User: What surface does this antibody Fv cover on the bulb-type lectin domain of the rice receptor-like kinase LECRK4?

Target: QNISLGTSLTTQGPNNAWLSPSGDFAFGFRPIDGNSSFYLLAIWFNKISDKTATWYAKTSEQEPQPIQVPSGSILQFTSTGVLSLRDPTNREVWNPGATGAPYASMLDTGNFVIAAAGGSTISWETF

Starting design: VH: QVQLVQSGAEVKKPGASVKVSCKGSGYTFTINDIHWVRQAPGQRLEWIGEIFTGFGSAKYNQKFKGRVTLTVDISASTAYMELSSLRSEDTAVYYCARQGFGEEGTTYLDIWGQGTLVTVSS VL: DVVMTQSPLSLPVTPGEPASISCRSSQSLYLIRYGSLLNWYLQKPGQSPQLLIYGVSNRASGVPDRFSGSGSGTDFTLKISRVEAEDVGVYYCMQMLYLPFTFGQGTKVEIK

Co-folded model of the target and the binder:
């Protein structure tokens, strides 16, 4: 299923992840190990109890570090086709750089994709 | 000015329930989470749980899970803590507190209610 | 649960003298980009707790600069450079990285 413009995920709400069609994979907010009040933005195996992450967002520094956000953070797929992660102070902490996307998808392959403008190709993906 | 105002003291018998209210004012109630913390006489502060006021979903200290329920009435800007199956060791002052954020996104409890004494005695 | 251990538990002080309170956590509270998720509260007699220091070393609004915090990871210190009569009360450290959030035992500061 495609993720529509104007949708969002939150750390505390009922909508904290987008699932692949089978439900095998989830893209969203996953607590850091040890029952933390901070989260990764991650893809994980959704049907196992460990929720093992296969991918997580990292900083763009020379030595990339996991992006870790407090409770109250939001991931928005904006009306202009931008995917943006903001902390509770409204600072953008991660953005994959895609613009003008008509939709995004969490695929049953374990890949999260953002469609290119025009909708027929991929502009960004987690693979 | 930002305030949290709690309901008044309660005296309860063992086995009863108590519901403490916490009304927020001076800010947009749905932006900040509300935490509940208690302090038994002579004891340290103890975290009970938090409620995400924008969604009404809660997280609990496992010690209290099954006996505590946190709820919110957004239209009244009021959070509630209900503790059931009361025991004498539940005698304490119960506080609500608002979660704030630093410029870096660090978290803390910045505004506290005045506290509500709950006394459980036979 | 993360255990927070304060020392000393009782601290009688002479006005104008410095005071130092130690807080140790059973696990590291350090998180990259956020530092250590350790806060200090003061509960004055008959009052609710009030935020004093957040994120180890940041003074809350209205807190005098005689209060300072330091530390990293598992070991933290609150210092009062010159204790005043209004500083009496119980000081608590609190960690806010791991659920359930936990407080230290408290340090009662009083004038001797």
């Amino acid at each position: 299923q495609n993720i529509s413009l104007g949708t969002s995920l939150t750390t505390q709400g009922p909508n904290n992840a987008w699932l692949s069609p089978s439900g095998d994979f989830a893209f969203g907010f996953r607590p850091i190990d040890g029952n933390s009040s901070f989260y990764l933005l991650a893809i994980w195996f959704n049907k196992i109890s460990d929720k093992t992450a296969t991918w997580y967002a990292k900083t763009s520094e020379q030595e990339p570090q996991p992006i870790q956000v407090p409770s109250g953070s939001i991931l928005q797929f904006t009306s202009t086709g931008v995917l943006s992660l903001r902390d509770p102070t409204n600072r953008e902490v991660w953005n994959p750089g895609a613009t003008g996307a008509p939709y995004a998808s969490m695929l049953d392959t374990g890949n999260f994709v953002i469609a290119a403008a025009g909708g027929s190709t991929i502009s960004w993906e987690t693979f | 000015q930002v305030q949290l105002v709690q309901s008044g003291a309660e005296v309860k018998k063992p086995g009863a329930s108590v519901k403490v209210s916490c009304k927020g004012s001076g800010y947009t109630f749905t932006i900040n989470d509300i935490h509940w913390v208690r302090q038994a006489p002579g004891q340290r502060l103890e975290w009970i749980g938090e409620i995400f006021t924008g969604f009404g979903s809660a997280k609990y200290n496992q010690k209290f899970k099954g006996r505590v329920t946190l709820t919110v009435d957004i239209s009244a800007s009021t959070a509630y803590m209900e503790l059931s199956s009361l025991r004498s060791e539940d005698t304490a002052v119960y506080y609500c507190a608002r979660q704030g954020f630093g410029e870096e996104g660090t978290t803390y409890l910045d505004i506290w209610g005045q506290g509500t004494l709950v006394t459980v005695s036979s | 649960d993360v255990v927070m251990t304060q020392s000393p538990l009782s601290l009688p002080v002479t006005p104008g003298e410095p005071a130092s309170i130690s807080c140790r956590s059973s696990q590291s509270l350090y998180l990259i980009r956020y530092g250590s998720l350790l806060n200090w509260y003061l509960q004055k007699p008959g009052q609710s707790p009030q935020l004093l220091i957040y994120g180890v070393s940041n003074r809350a609004s209205g807190v005098p600069d005689r209060f300072s915090g330091s530390g990293s990871g598992t070991d933290f210190t609150l210092k009062i450079s010159r204790v005043e009569a209004e500083d009496v009360g119980v000081y608590y450290c609190m960690q806010m990285l791991y659920l359930p959030f936990t407080f230290g035992q408290g340090t009662k500061v009083e004038i001797k």

Model: It covers mostly loops. Numbering sequentially along each chain, VH meets target Q12 to P14, Y39, P70 and P88, while VL lies along target N35 to F38 and reaches Q68 and P70. All structures and outcomes here are computed, and confirming them would take experiments. Each variant is built on the best design so far, called the reference, and compared with it.

User: What do VH S57T and VH Y108F do?

Model: The predicted effect is slightly positive, and this variant becomes the reference. In CDR-H2, threonine adds a methyl group and preserves serine's hydrogen bond to the target Q12 backbone. VH position 108, in CDR-H3, has no lasting contact with either ring. Elsewhere, VH F101 leaves target P70, so the contacts do not explain the gain.

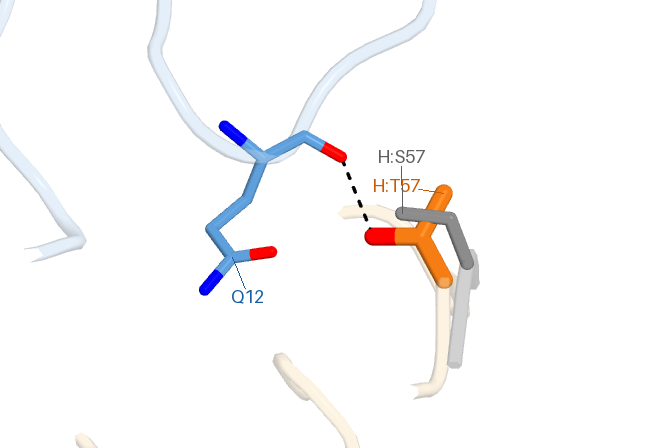
VH S57T beside target Q12, with the old side chain gray, the new one orange and the target blue. These views use one predicted model apiece and draw its polar contacts as dashes; the text counts only contacts that most of the models share.

User: What about VL L31R?

Model: It ranks far worse and is dropped. This CDR-L1 leucine rests against target F38, and with arginine the complex cannot be placed reliably. A long, charged side chain is probably a poor substitute in that nonpolar contact.

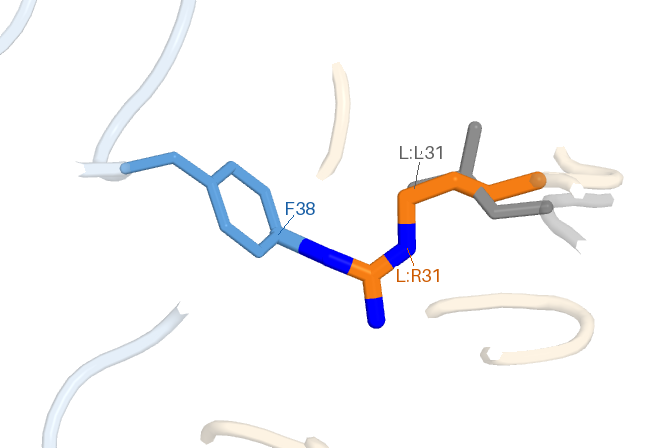
VL L31R near target F38, with the old binder overlaid on the new pose.

User: And VH F101Y, VH E104S and VL R33G together?

Model: The ranking is about level, so the reference stays. In CDR-H3, tyrosine keeps target P88, adds P70 and hydrogen-bonds to the S71 backbone. Serine trades glutamate's salt bridge with target R91 for a hydrogen bond from its own backbone. In CDR-L1, glycine removes a positive charge near that same arginine. These gains and losses may cancel.

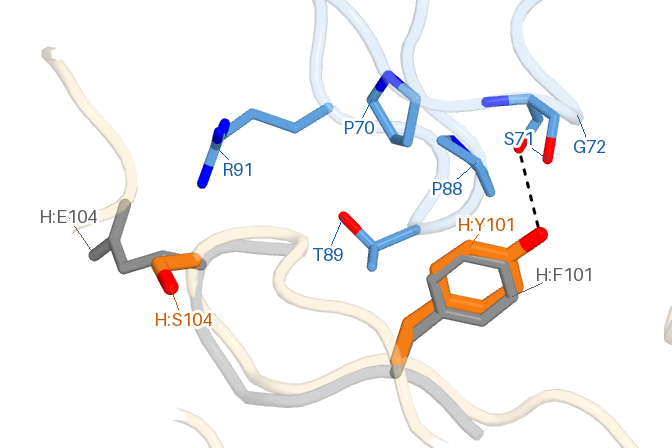
VH F101Y and E104S with target P70, S71, P88 and R91.

User: How does VH F101Y fare with VL L37F?

Model: That pair ranks lower and is set aside. Tyrosine again touches target P88 and bonds to the S71 backbone, while the CDR-L1 phenylalanine meets target F38 as leucine does. However, backbone hydrogen bonds from VL M96 to target S37 and from VL L97 to target S36 disappear, which may outweigh the new bond.

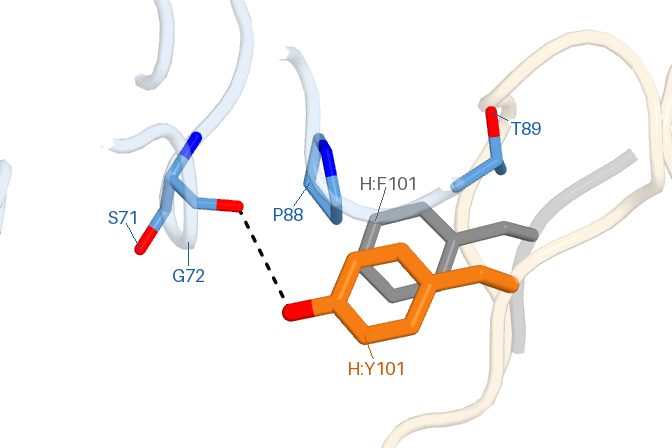
VH F101Y with target S71, G72, P88 and T89.

User: What happens with VL Y34S?

Model: The predicted effect is roughly neutral, and tyrosine stays. Its ring in CDR-L1 lies against target F38 and P70, whereas serine only grazes F38. Other contacts may compensate: VH F101 regains target P70, and VL R33 exchanges its closeness to target R91 for a salt bridge with target E61.

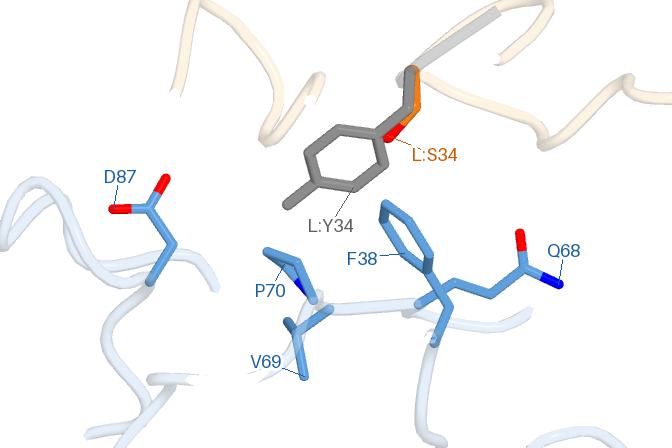
VL Y34S with target F38, Q68, P70 and D87.

User: What about VH T53P, VH F101Y and VL L37F?

Model: This variant ranks better, and all three changes enter the reference. VH Y101 keeps target P88, VL position 37 shifts from target F38 to P70, and VL L31 extends onto target Q68 and P70. Since the other two changes rank lower without it, VH T53P makes the difference in this combination. Neither threonine nor proline there holds a target contact, so proline may act indirectly by restricting the shape of CDR-H2.

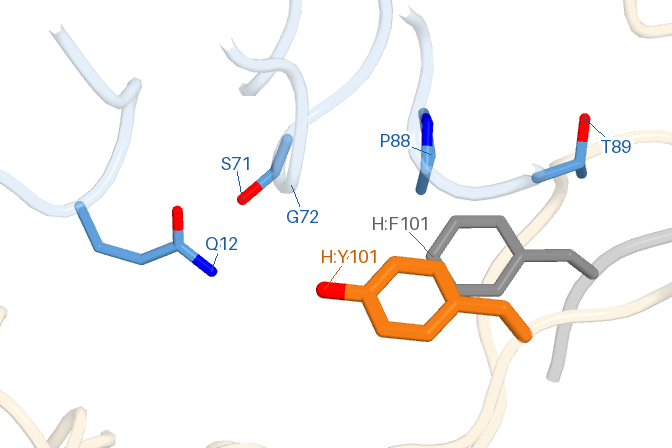
VH F101Y with target Q12, S71 and P88.

User: How does VL L31W compare?

Model: It ranks lower, so leucine remains. Leucine touches target F38, Q68 and P70. Tryptophan keeps the first two, hydrogen-bonds to Q68 and reaches target I32 and S36, but both it and VL F37 lose target P70. The bulky ring may disturb the fit around that proline despite making new contacts.

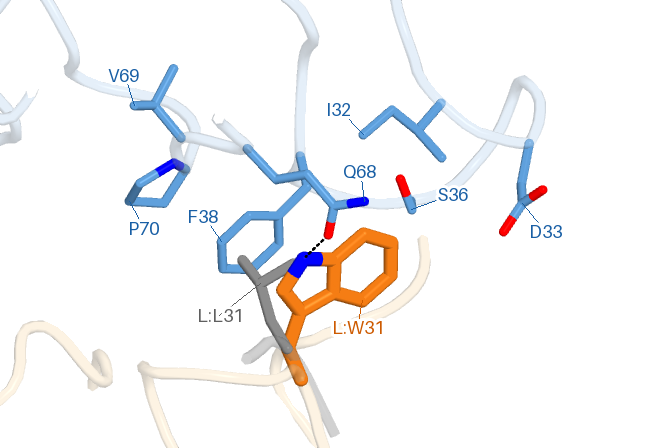
VL L31W among target I32, S36, F38, Q68 and P70.

User: And VL L31K, L97S and Y98H?

Model: The predicted effect is strongly negative, and none is kept. No dependable binding arrangement emerges. In the reference, all three residues touch target F38, with VL L97 and Y98 approaching from CDR-L3. Making them more polar plausibly strips that ring of its hydrophobic partners. This agrees with VL L31R, though the individual effects cannot be separated.

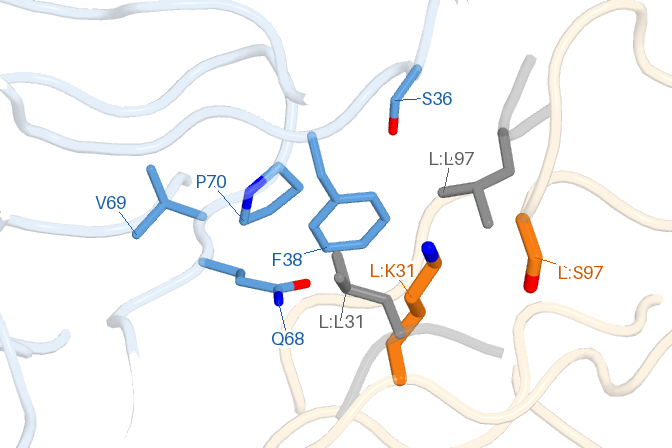
VL L31K and L97S with target S36, F38, Q68 and P70.

User: What do VH I31S, F55Y and Y101F do?

Model: Together they rank worse, leaving the reference in place. VH position 31, in CDR-H1, makes no consistent contact either way. Tyrosine at VH 55 covers target Q12, G13 and P14 as phenylalanine does, and VH 101 still meets target P88. VL Y98 loses target N35, while VH E104 swaps a backbone hydrogen bond to target R91 for a salt bridge. These shifts offer no clear cause.

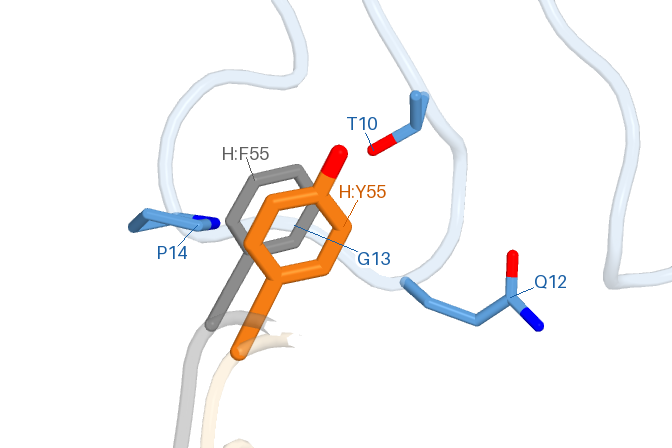
VH F55Y with target T10, Q12, G13 and P14.

User: How about VH F55N with VL L99N?

Model: This variant ranks far lower and is discarded, with no trustworthy model of the complex. One change removes the CDR-H2 ring covering target Q12 to P14. The other replaces the CDR-L3 leucine that touches target N35 and shares a backbone hydrogen bond with it. Small, polar asparagine may be inadequate at either site or both.

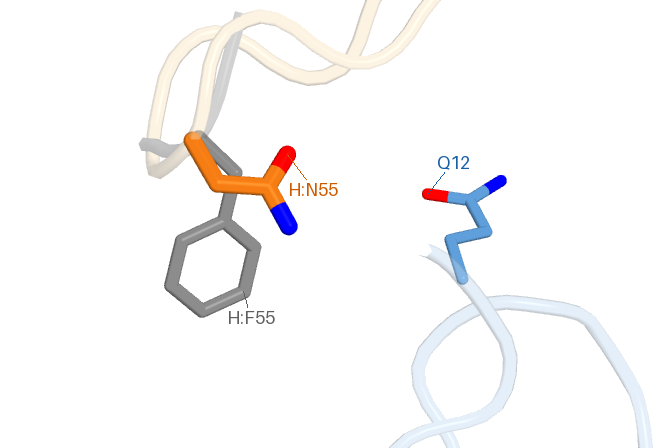
VH F55N near target Q12, with the old binder superimposed on the new pose.

User: And VH F55S with VL F37T and VL F101R?

Model: The predicted effect is large and negative, so the reference holds. The binder's placement becomes uncertain. Each change removes an aromatic contact: VH F55 with target Q12 to P14, VL F37 with target P70, and VL F101, in CDR-L3, with target S37. Lost packing is a likely cause, but no single change can be blamed.

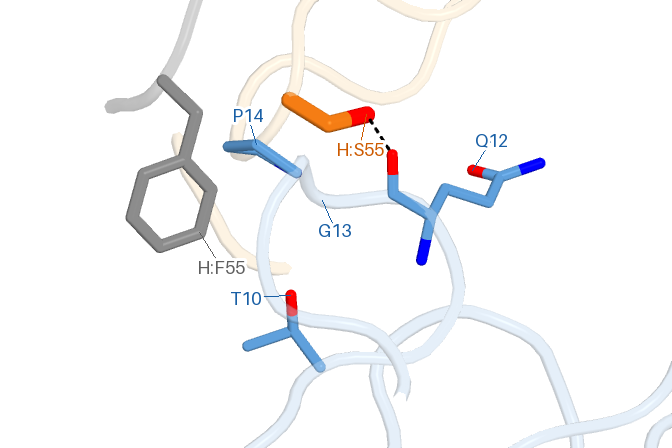
VH F55S with target T10, Q12, G13 and P14.

User: What does VH I31T do alone?

Model: It ranks slightly higher and is carried forward. Neither isoleucine nor the smaller, more polar threonine engages the target consistently from CDR-H1. The backbone hydrogen bond from VH E104 to target R91 disappears, leaving the small gain unexplained by contacts.

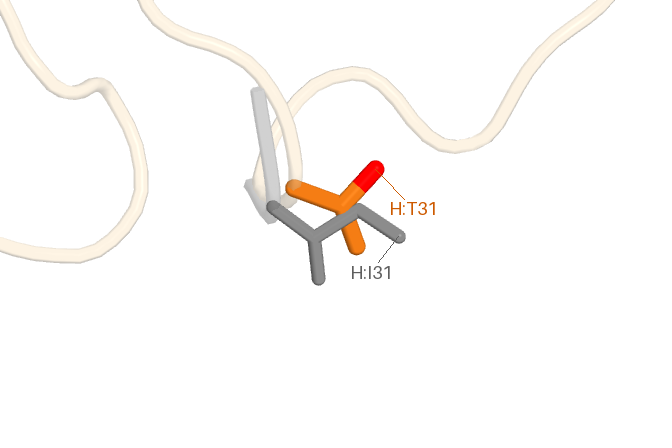
VH I31T, with no target residue near enough to be drawn.

User: What about VL L99G?

Model: It ranks far worse, and leucine is retained. The reference has a backbone-to-backbone hydrogen bond here with target N35, while the variant yields no reliable pose. Glycine could in principle make that bond, but it is much more flexible. The leucine side chain may therefore help hold CDR-L3 in a suitable shape.

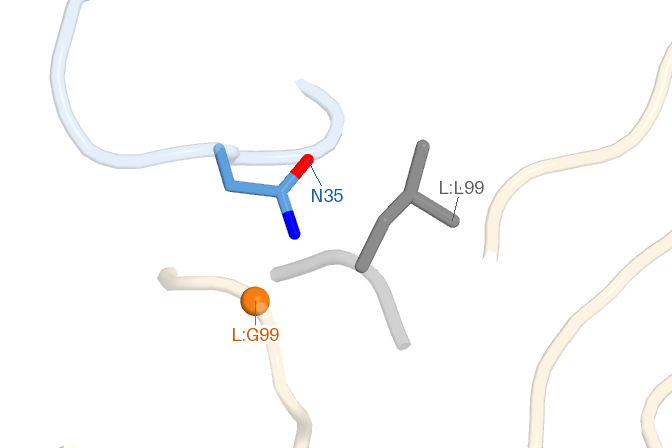
VL L99G beside target N35.

User: How do VH D33G, VH T57S and VL L99Q fare?

Model: They rank much lower and are not adopted. The modelled complex is too uncertain to read. In the reference, VH D33 in CDR-H1 brushes target Q12, VH T57 bonds to that residue's backbone and touches target P14, and VL L99 pairs with target N35. Losing the leucine is a plausible cause given VL L99G, although the VH changes may contribute.

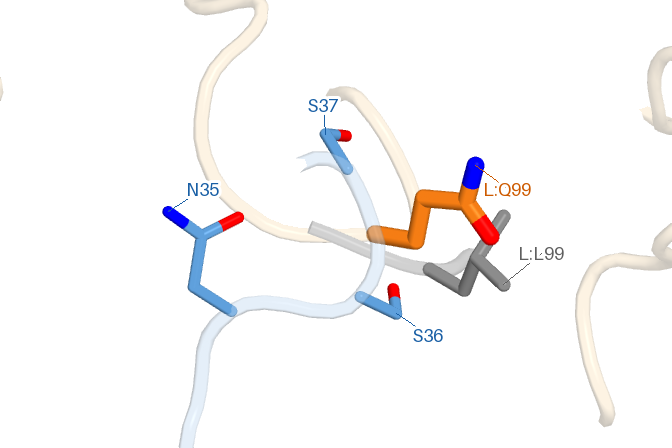
VL L99Q with target N35, S36 and S37.

User: And VH T31S, VH T107S and VL L97F?

Model: The predicted effect is negative, so the reference stands. The VH positions, in CDR-H1 and CDR-H3, lack persistent target contacts before and after. Phenylalanine keeps leucine's backbone pairing with target S37 and its contact with F38, and gains a hydrogen bond to S37. Neighbouring VL Y98 loses target F38, perhaps crowded out by the larger ring, but that change is not isolated.

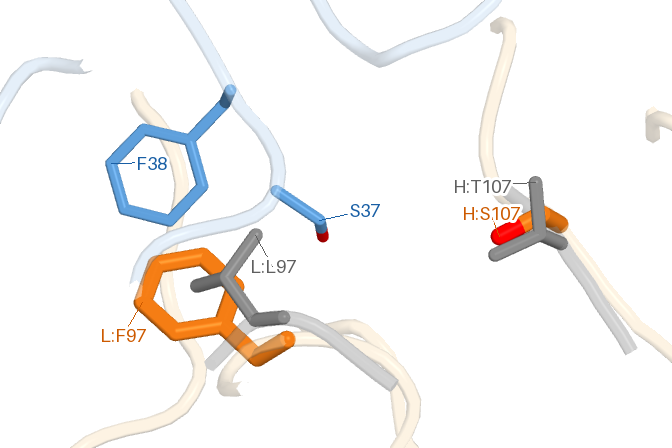
VL L97F and VH T107S with target S37 and F38.

User: Which design ranks highest overall?

Model: The one carrying VH I31T, T53P, S57T, F101Y and Y108F with VL L37F. It ranks far better than the start, and its predicted interface has moderate confidence.

Final design: VH: QVQLVQSGAEVKKPGASVKVSCKGSGYTFTTNDIHWVRQAPGQRLEWIGEIFPGFGTAKYNQKFKGRVTLTVDISASTAYMELSSLRSEDTAVYYCARQGYGEEGTTFLDIWGQGTLVTVSS VL: DVVMTQSPLSLPVTPGEPASISCRSSQSLYLIRYGSFLNWYLQKPGQSPQLLIYGVSNRASGVPDRFSGSGSGTDFTLKISRVEAEDVGVYYCMQMLYLPFTFGQGTKVEIK

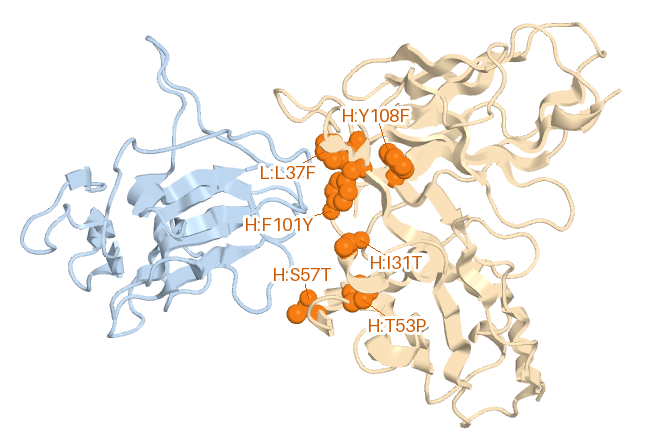
The whole final complex, with the target pale blue, the binder pale orange and side chains that differ from the start as orange spheres.

User: What does this target want from a binder?

Model: The predictions favor nonpolar and aromatic cover for target F38 and P70, supplied by VL L31, Y34, F37, L97 and Y98. Leucine suits VL 31 better than charged or very bulky residues, whereas VL 34 tolerates serine. They also favor CDR-L3 backbone pairing with target N35 and S37, with leucines at VL 99 and 97 and VL F101 alongside.

In VH, the favored design sets the rings of F52 and F55 against the target loop around Q12. VH T57 hydrogen-bonds to that loop's backbone, VH K59 bonds to target Y39, and VH Y101 rests on target P88. Proline at VH 53 helps alongside VH Y101 and VL F37, apparently indirectly.

The predictions argue against positive charge at VL 31, glycine at VL 99, and combinations that swap the interface's rings and leucines for polar side chains. They give no reason to sacrifice existing packing for an extra hydrogen bond.